# Tuning a nanobody against NirD

The target is NirD, the small subunit of nitrite reductase, from Bacillales: MTTQQSAIYYPAGEIEEFLPQIGRVVEVKGQSLAVFRTSDGTIFAAENRSPHPKGGPLAEGMVSGYDLYDPLYDWKIDLNTGLVQAPDQGQVRMYPVKIENGQVWIAI

The starting binder is a nanobody: QLQLVESGGGLVQAGGSLRLSCTASGSVEIVGWFRQGPGKEREFVAYILWDTGITYYADSVKGRFTISRDNAKNTLYLQMNSLKSEDTAVYYCAAIDADDPDALVWGKGTRVTVSS

This is the structural model for those sequences.
Amino acid sequence: MTTQQSAIYYPAGEIEEFLPQIGRVVEVKGQSLAVFRTSDGTIFAAENRSPHPKGGPLAEGMVSGYDLYDPLYDWKIDLNTGLVQAPDQGQVRMYPVKIENGQVWIAI
Amino acid sequence: QLQLVESGGGLVQAGGSLRLSCTASGSVEIVGWFRQGPGKEREFVAYILWDTGITYYADSVKGRFTISRDNAKNTLYLQMNSLKSEDTAVYYCAAIDADDPDALVWGKGTRVTVSS
């Protein structure tokens, strides 16, 4: 059973606008999101801020499999959970995504 | 262990051009260029997906820089045109090792200085 509740979905662009294995910044309700497309076509949406104390954008990261490589701090983030992988620690807020008729929708 | 060796940096006048090279000792999945200017944080410049040739650029370099690869030489290039003083930085090659994607691999960097 999913834990998703009364979130509102907003349009974030067509699937073709998202290149595989790289990120794109999407503004939704004034929030800056980092949106990634995996090589198998899965879309993940994260807050566009590194969980590192110094911050910085995440959208410039590279994706392989379901791992996001944050080159600013050499961190590796599991896109399924938003967790920074060992030996580092941290978490990025992840947002629900759905795709309907080629349109990407993100719940905030 | 994958190694990346950059070359091609140097001194160039504003408006000029320079081509950087990055030779990889093994297979890469995604490879790109980052830079760090004096007193600044490291920033993204460009990526290329090795197998497909799909590219992505930072807004500050779009239209001026072109990333490409030569599969036979296992070498990544960055063609930098219309250079500005703001492009002065140490340029780093970084890659995801196609055979061991545990962490990013970084080169030692090559210095580019753009004079007015």

Numbering runs sequentially along each chain, not by an antibody scheme. Structures and changes in binding alike are computed, not measured at the bench.

The site on NirD spans loops and strands. One loop runs from Leu19 to Gly23, another leads through Glu60 and Gly61 to strand residues Met62 and Ser64, and Tyr69, Pro71, Asp74 and Lys76 offer a further mix of nonpolar and charged surface.

Each candidate is made from, and compared with, the reference: the best design so far, initially the starting nanobody. Mutations are always in the binder.

1. Leu49Phe/Ile96Leu changes a leucine lying against NirD's Pro20, Gln21 and Ile22 and an isoleucine touching its Ser64 and Tyr69. With this pair, predicted binding comes out far weaker than for the reference. No reliable pose emerges. The phenyl ring may be too bulky for the loop, or leucine's branching may fit poorly at 96, but the two cannot be separated.

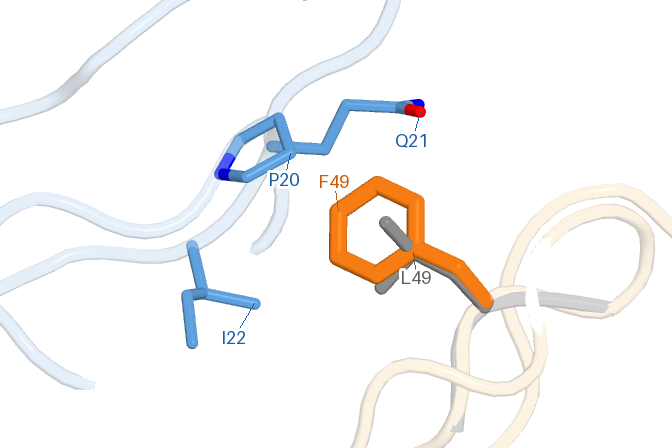
Leu49Phe is laid onto the earlier pose, with the old side chain in gray, the new one in orange and NirD's Pro20, Gln21 and Ile22 in blue. These views use one predicted model apiece and draw its polar contacts as dashes; the text goes by what most predictions agree on, which may be fewer bonds.

2. Tyr47Ser removes a tyrosine that touches NirD's Ile22, Glu60, Gly61 and Met62 and hydrogen bonds to the Glu60 backbone. What it produces is much weaker predicted binding. The nanobody can no longer be placed with confidence. Serine is probably too small and polar to cover this partly greasy patch.

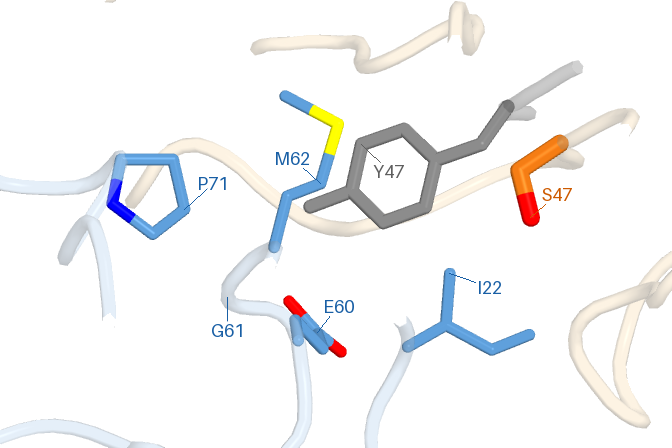
Tyr47Ser is shown with NirD's Ile22, Glu60, Gly61 and Met62.

3. Tyr47Val/Leu104Tyr replaces the same tyrosine, plus a leucine resting on NirD's Met62, Tyr69 and Pro71. Once both are in the sequence, affinity is expected to be far lower. There is no trustworthy pose to inspect. Tyrosine might crowd the space at 104, while valine offers less surface at 47, so either could contribute.

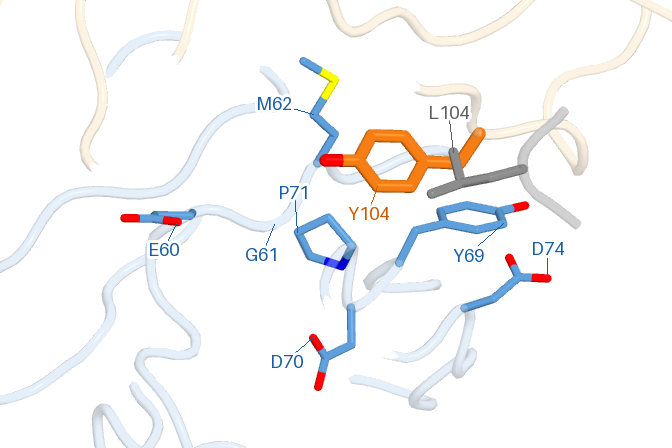
Leu104Tyr is shown with NirD's Met62, Tyr69, Pro71 and Asp74.

4. Leu49Lys changes only the leucine beside NirD's Pro20, Gln21 and Ile22. With lysine there, modelled binding comes out far weaker than for the reference. The geometry of the complex is uncertain, but a likely problem is the cost of burying a charge against a loop with no acidic side chain to receive it.

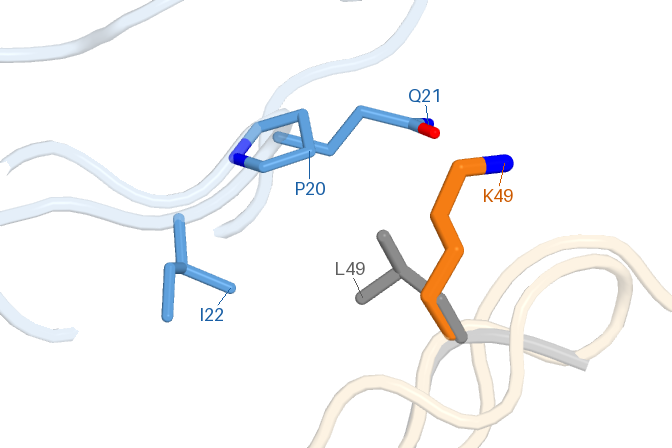
Leu49Lys is laid onto the earlier pose beside NirD's Pro20, Gln21 and Ile22.

5. Pro101Arg replaces a proline whose backbone hydrogen bonds to NirD's Tyr69. It produces tighter predicted binding, and this candidate becomes the reference. Arginine keeps that bond, adds another from its backbone to NirD's Lys76, and reaches the target's Ser64 with a side-chain hydrogen bond. Removing proline's rigid ring may let the binder's loop settle more favorably against the strands.

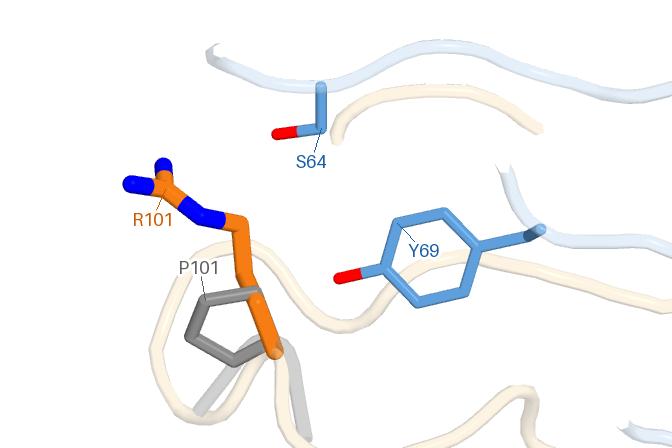
Pro101Arg is shown with NirD's Ser64 and Tyr69.

6. Ile30Met alters a residue nestled against NirD's Gln21 and Met62. Once methionine is in, expected affinity is essentially unchanged, and the reference stays. The new side chain retains the Met62 contact but not the one with Gln21, suggesting that nonpolar cover for Met62 is the more important job here.

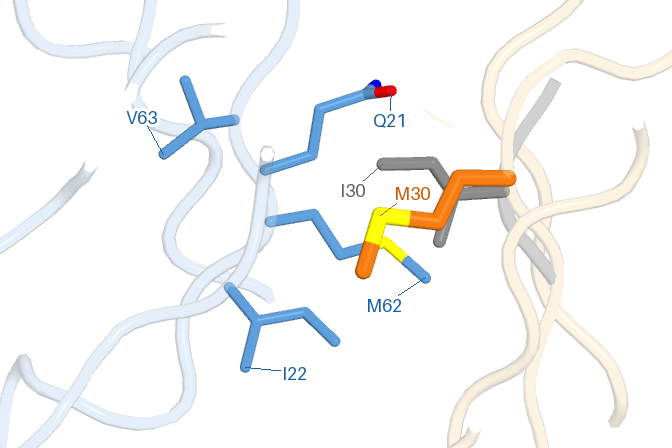
Ile30Met is shown with NirD's Gln21, Ile22, Met62 and Val63.

7. Ile30Arg puts a charge at that same spot by NirD's Gln21 and Met62. With arginine, computed binding comes out far weaker than for the reference. No convincing arrangement of the complex appears. Since methionine is tolerated, the trouble is probably a large, charged group where the target offers a hydrophobic contact.

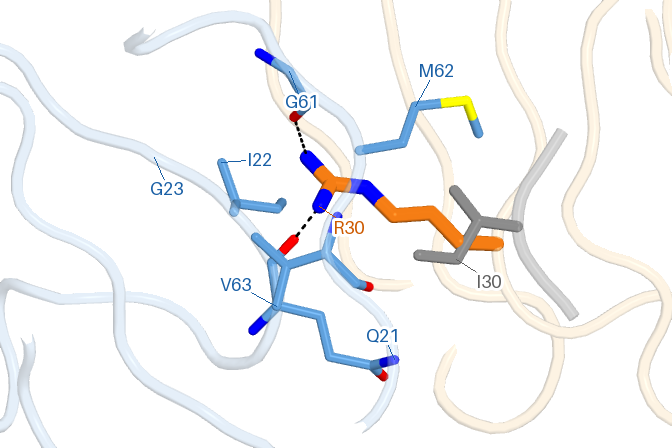
Ile30Arg is shown with NirD's Gln21, Ile22, Gly61 and Met62.

8. Tyr47Phe/Arg101Tyr changes two side chains that hydrogen bond to NirD, the first to the Glu60 backbone and the second to Ser64. What the pair produces is much weaker predicted binding. Phe47 still touches the target's Ile22 and Met62 but leaves Glu60, while Tyr101 keeps its backbone bonds and merely leans on Ser64. Losing both side-chain hydrogen bonds plausibly hurts, though the share of each is unknown.

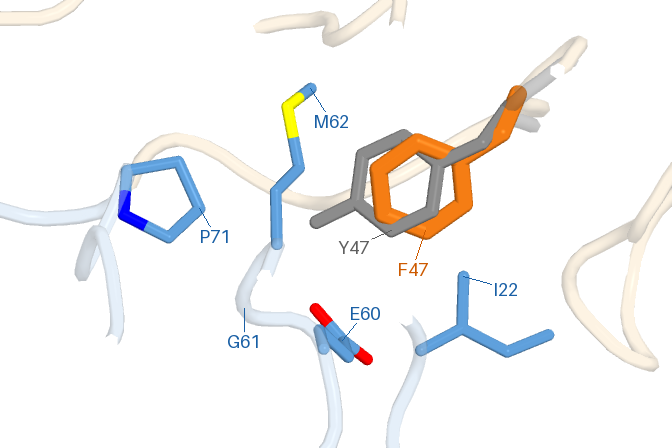
Tyr47Phe is shown with NirD's Ile22, Glu60, Gly61 and Met62.

9. Tyr47Val/Tyr56Trp shrinks the residue over NirD's Ile22, Glu60 and Met62 and enlarges another that touches Ile22. Once both are present, predicted affinity is about the same, so neither is kept. Val47 reaches only Met62, Trp56 stays on Ile22, and the binder's Ile96 loses its contact with Met62. These thinner contacts do not explain the result. Tryptophan may compensate, but in any case tyrosine at 47 is not indispensable.

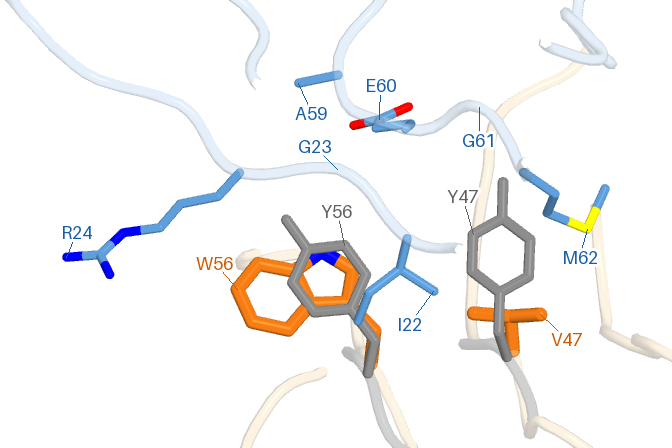
Tyr47Val/Tyr56Trp is shown with NirD's Ile22, Glu60, Gly61 and Met62.

10. Leu49Ile/Arg101Lys swaps a leucine that now touches only NirD's Gln21 and the arginine bonded to its Ser64, Tyr69 and Lys76. With these mutations, predicted binding comes out far stronger, making this the new reference. Ile49 contacts both Gln21 and Ile22 on the target, and the binder's Ile54 also gains Ile22. Lys101 gives up Ser64 but keeps the backbone bonds. Snugger packing around Ile22 is a plausible cause, although this candidate alone cannot divide the credit.

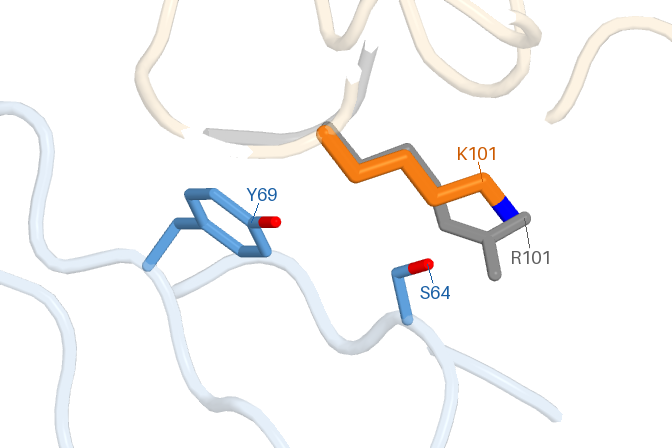
Arg101Lys is shown with NirD's Ser64 and Tyr69.

11. Ile54Met/Tyr56Arg changes an isoleucine on NirD's Leu19 and Ile22 and a tyrosine now resting on its Glu60. The pair produces roughly unaltered modelled binding and is not carried forward. Met54 keeps only Leu19, while Arg56 touches Ile22 and Glu60 and hydrogen bonds to the target's Gly23 backbone. The binder's Tyr47 gains a bond to NirD's Gln21 backbone but loses touch with Gly61. Gains and losses may simply cancel.

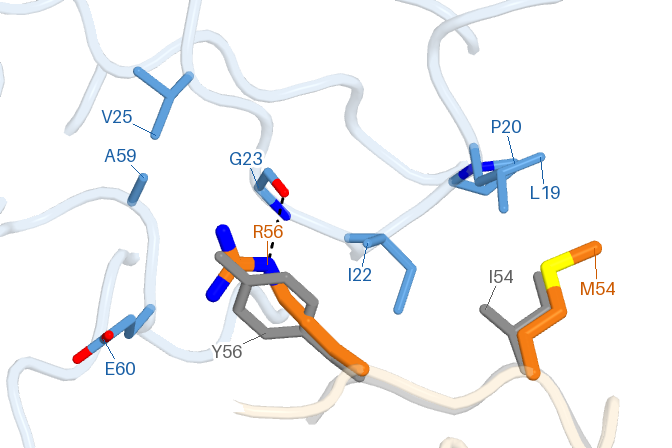
Ile54Met/Tyr56Arg is shown with NirD's Leu19, Ile22, Gly23 and Glu60.

12. Glu29His/Ile96Met replaces a glutamate hydrogen bonded to NirD's Gln21 and Ser64 and an isoleucine against its Met62 and Tyr69. Once these are in the sequence, affinity is expected to be much lower. The pose is too doubtful to read contacts from. Histidine could disturb the polar contacts, or the longer methionine could fit badly where compact isoleucine sits.

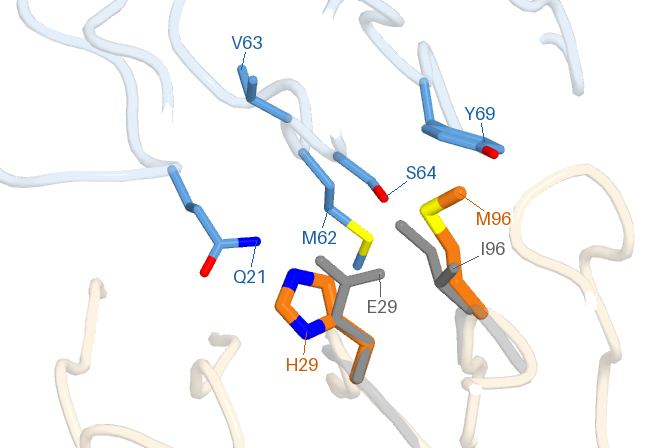
Glu29His/Ile96Met is laid onto the earlier pose near NirD's Gln21, Met62, Ser64 and Tyr69.

13. Leu104Asp exchanges the leucine lying on NirD's Tyr69 and Pro71 for a short acid. With aspartate, computed binding comes out far weaker than for the reference. No dependable complex is found. The target's two rings probably need a hydrophobic partner, and a carboxylate would have to shed water for little in return.

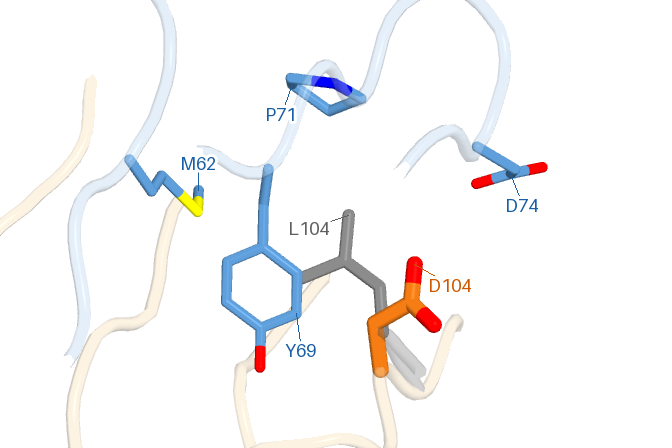
Leu104Asp is laid onto the earlier pose near NirD's Met62, Tyr69, Pro71 and Asp74.

14. Glu29Leu/Tyr56Phe takes polar groups from the glutamate bonded to NirD's Gln21 and Ser64 and from the tyrosine on its Glu60. What this produces is weaker predicted binding. Leu29 only grazes Ser64, whereas Phe56 keeps Glu60 and adds the target's Ile22. The lost hydrogen bonds at 29 look the likelier cause, though that mutation is not tested alone.

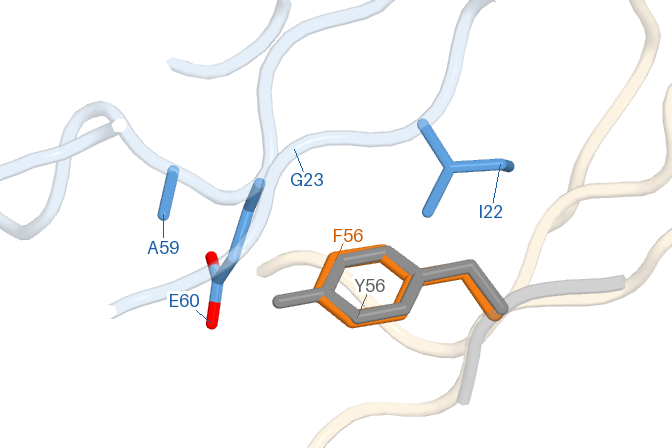
Tyr56Phe is shown with NirD's Ile22, Gly23, Ala59 and Glu60.

15. Ile49Lys/Lys101Arg changes the isoleucine on NirD's Gln21 and Ile22 and the lysine whose backbone bonds to its Tyr69 and Lys76. Once both are in, predicted affinity is far lower. The nanobody's placement becomes unreliable. Lys49 is the main suspect, since it has a similar effect alone in candidate 4, while Arg101 belongs to an earlier reference.

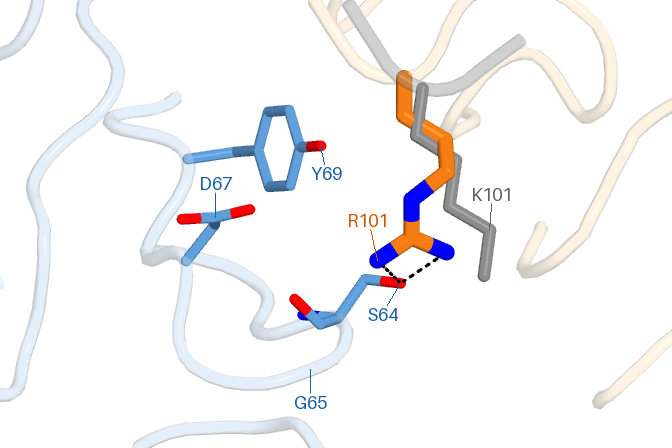
Lys101Arg is shown with NirD's Ser64, Gly65, Asp67 and Tyr69.

16. Ile49Leu returns the residue touching NirD's Gln21 and Ile22 to its original identity, leaving the binder's Lys101 in place. With leucine, modelled binding comes out weaker than for the reference. Leu49 reaches only Gln21, and the binder's Arg42 loses a salt bridge to NirD's Asp74. This isolates a benefit of isoleucine, whose branch close to the backbone probably fits better against Ile22.

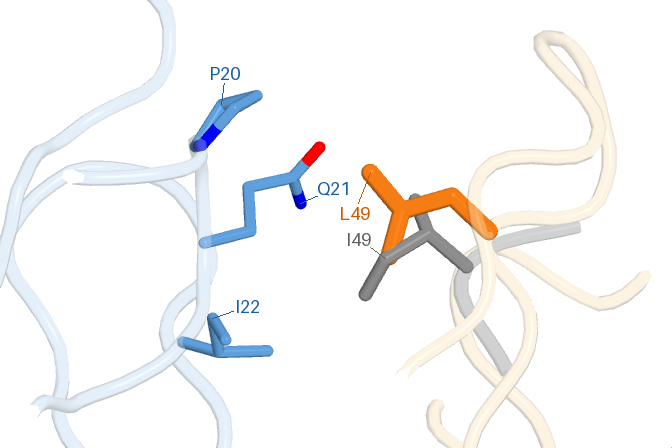
Ile49Leu is shown with NirD's Pro20, Gln21 and Ile22.

17. Glu29His/Tyr56Asn replaces the glutamate bonded to NirD's Gln21 and Ser64 and the tyrosine against its Glu60. The pair produces weaker predicted binding. His29 keeps both hydrogen bonds, and Asn56 touches the target's Ile22 instead of Glu60. The cost may lie in the missing charge at 29 or the smaller side chain at 56; the contacts do not settle it.

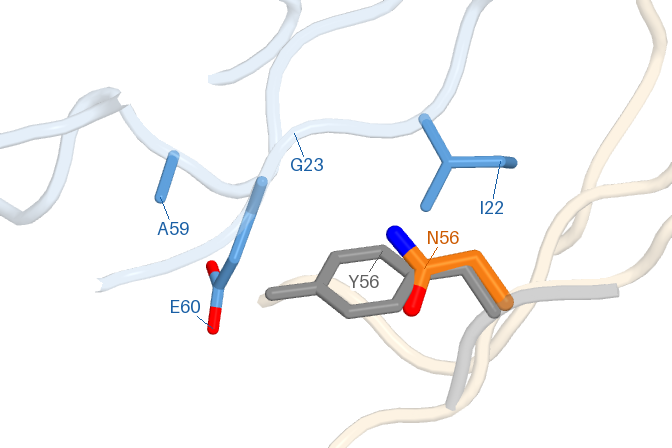
Tyr56Asn is shown with NirD's Ile22, Gly23, Ala59 and Glu60.

The best design overall is candidate 10, which differs from the start by Leu49Ile/Pro101Lys. Its interface is modelled with confidence, and its predicted binding is far stronger than the starting nanobody's.

Its sequence is: QLQLVESGGGLVQAGGSLRLSCTASGSVEIVGWFRQGPGKEREFVAYIIWDTGITYYADSVKGRFTISRDNAKNTLYLQMNSLKSEDTAVYYCAAIDADDKDALVWGKGTRVTVSS

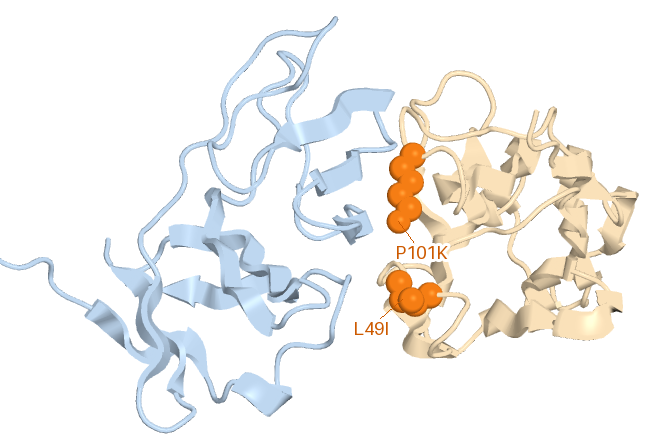
The whole final complex shows NirD in pale blue and the nanobody in pale orange, with the Leu49Ile/Pro101Lys side chains as orange spheres.

So what does NirD want from a binder? The predictions favor nonpolar cover for two patches. The binder's Ile49 and Ile54 meet the target loop around Ile22, while its Ile30, Phe34, Ile96, Leu104 and Trp106 spread over NirD's Met62, Tyr69 and Pro71. Isoleucine is preferred to leucine at 49, and methionine is acceptable at 30. The binder's Tyr47 links the patches, and valine substitutes for it without loss only in the candidate that also has Trp56.

Around that core, the predictions favor polar contacts. Glutamate at 29 bonds to NirD's Gln21 and Ser64, and lysine or arginine at 101, in place of proline, bonds through its backbone to the target's Tyr69 and Lys76. Salt bridges from the binder's Glu41 and Arg42 to NirD's Lys54 and Asp74, respectively, appear in the final model but go untested. Positions 54 and 56 seem more accommodating, though they change only in paired mutations.

The clearest things to avoid are charges on the nonpolar contacts, such as arginine at 30, lysine at 49 or aspartate at 104, and a small polar residue like serine at 47. Each alone is enough to cause a large loss of predicted binding.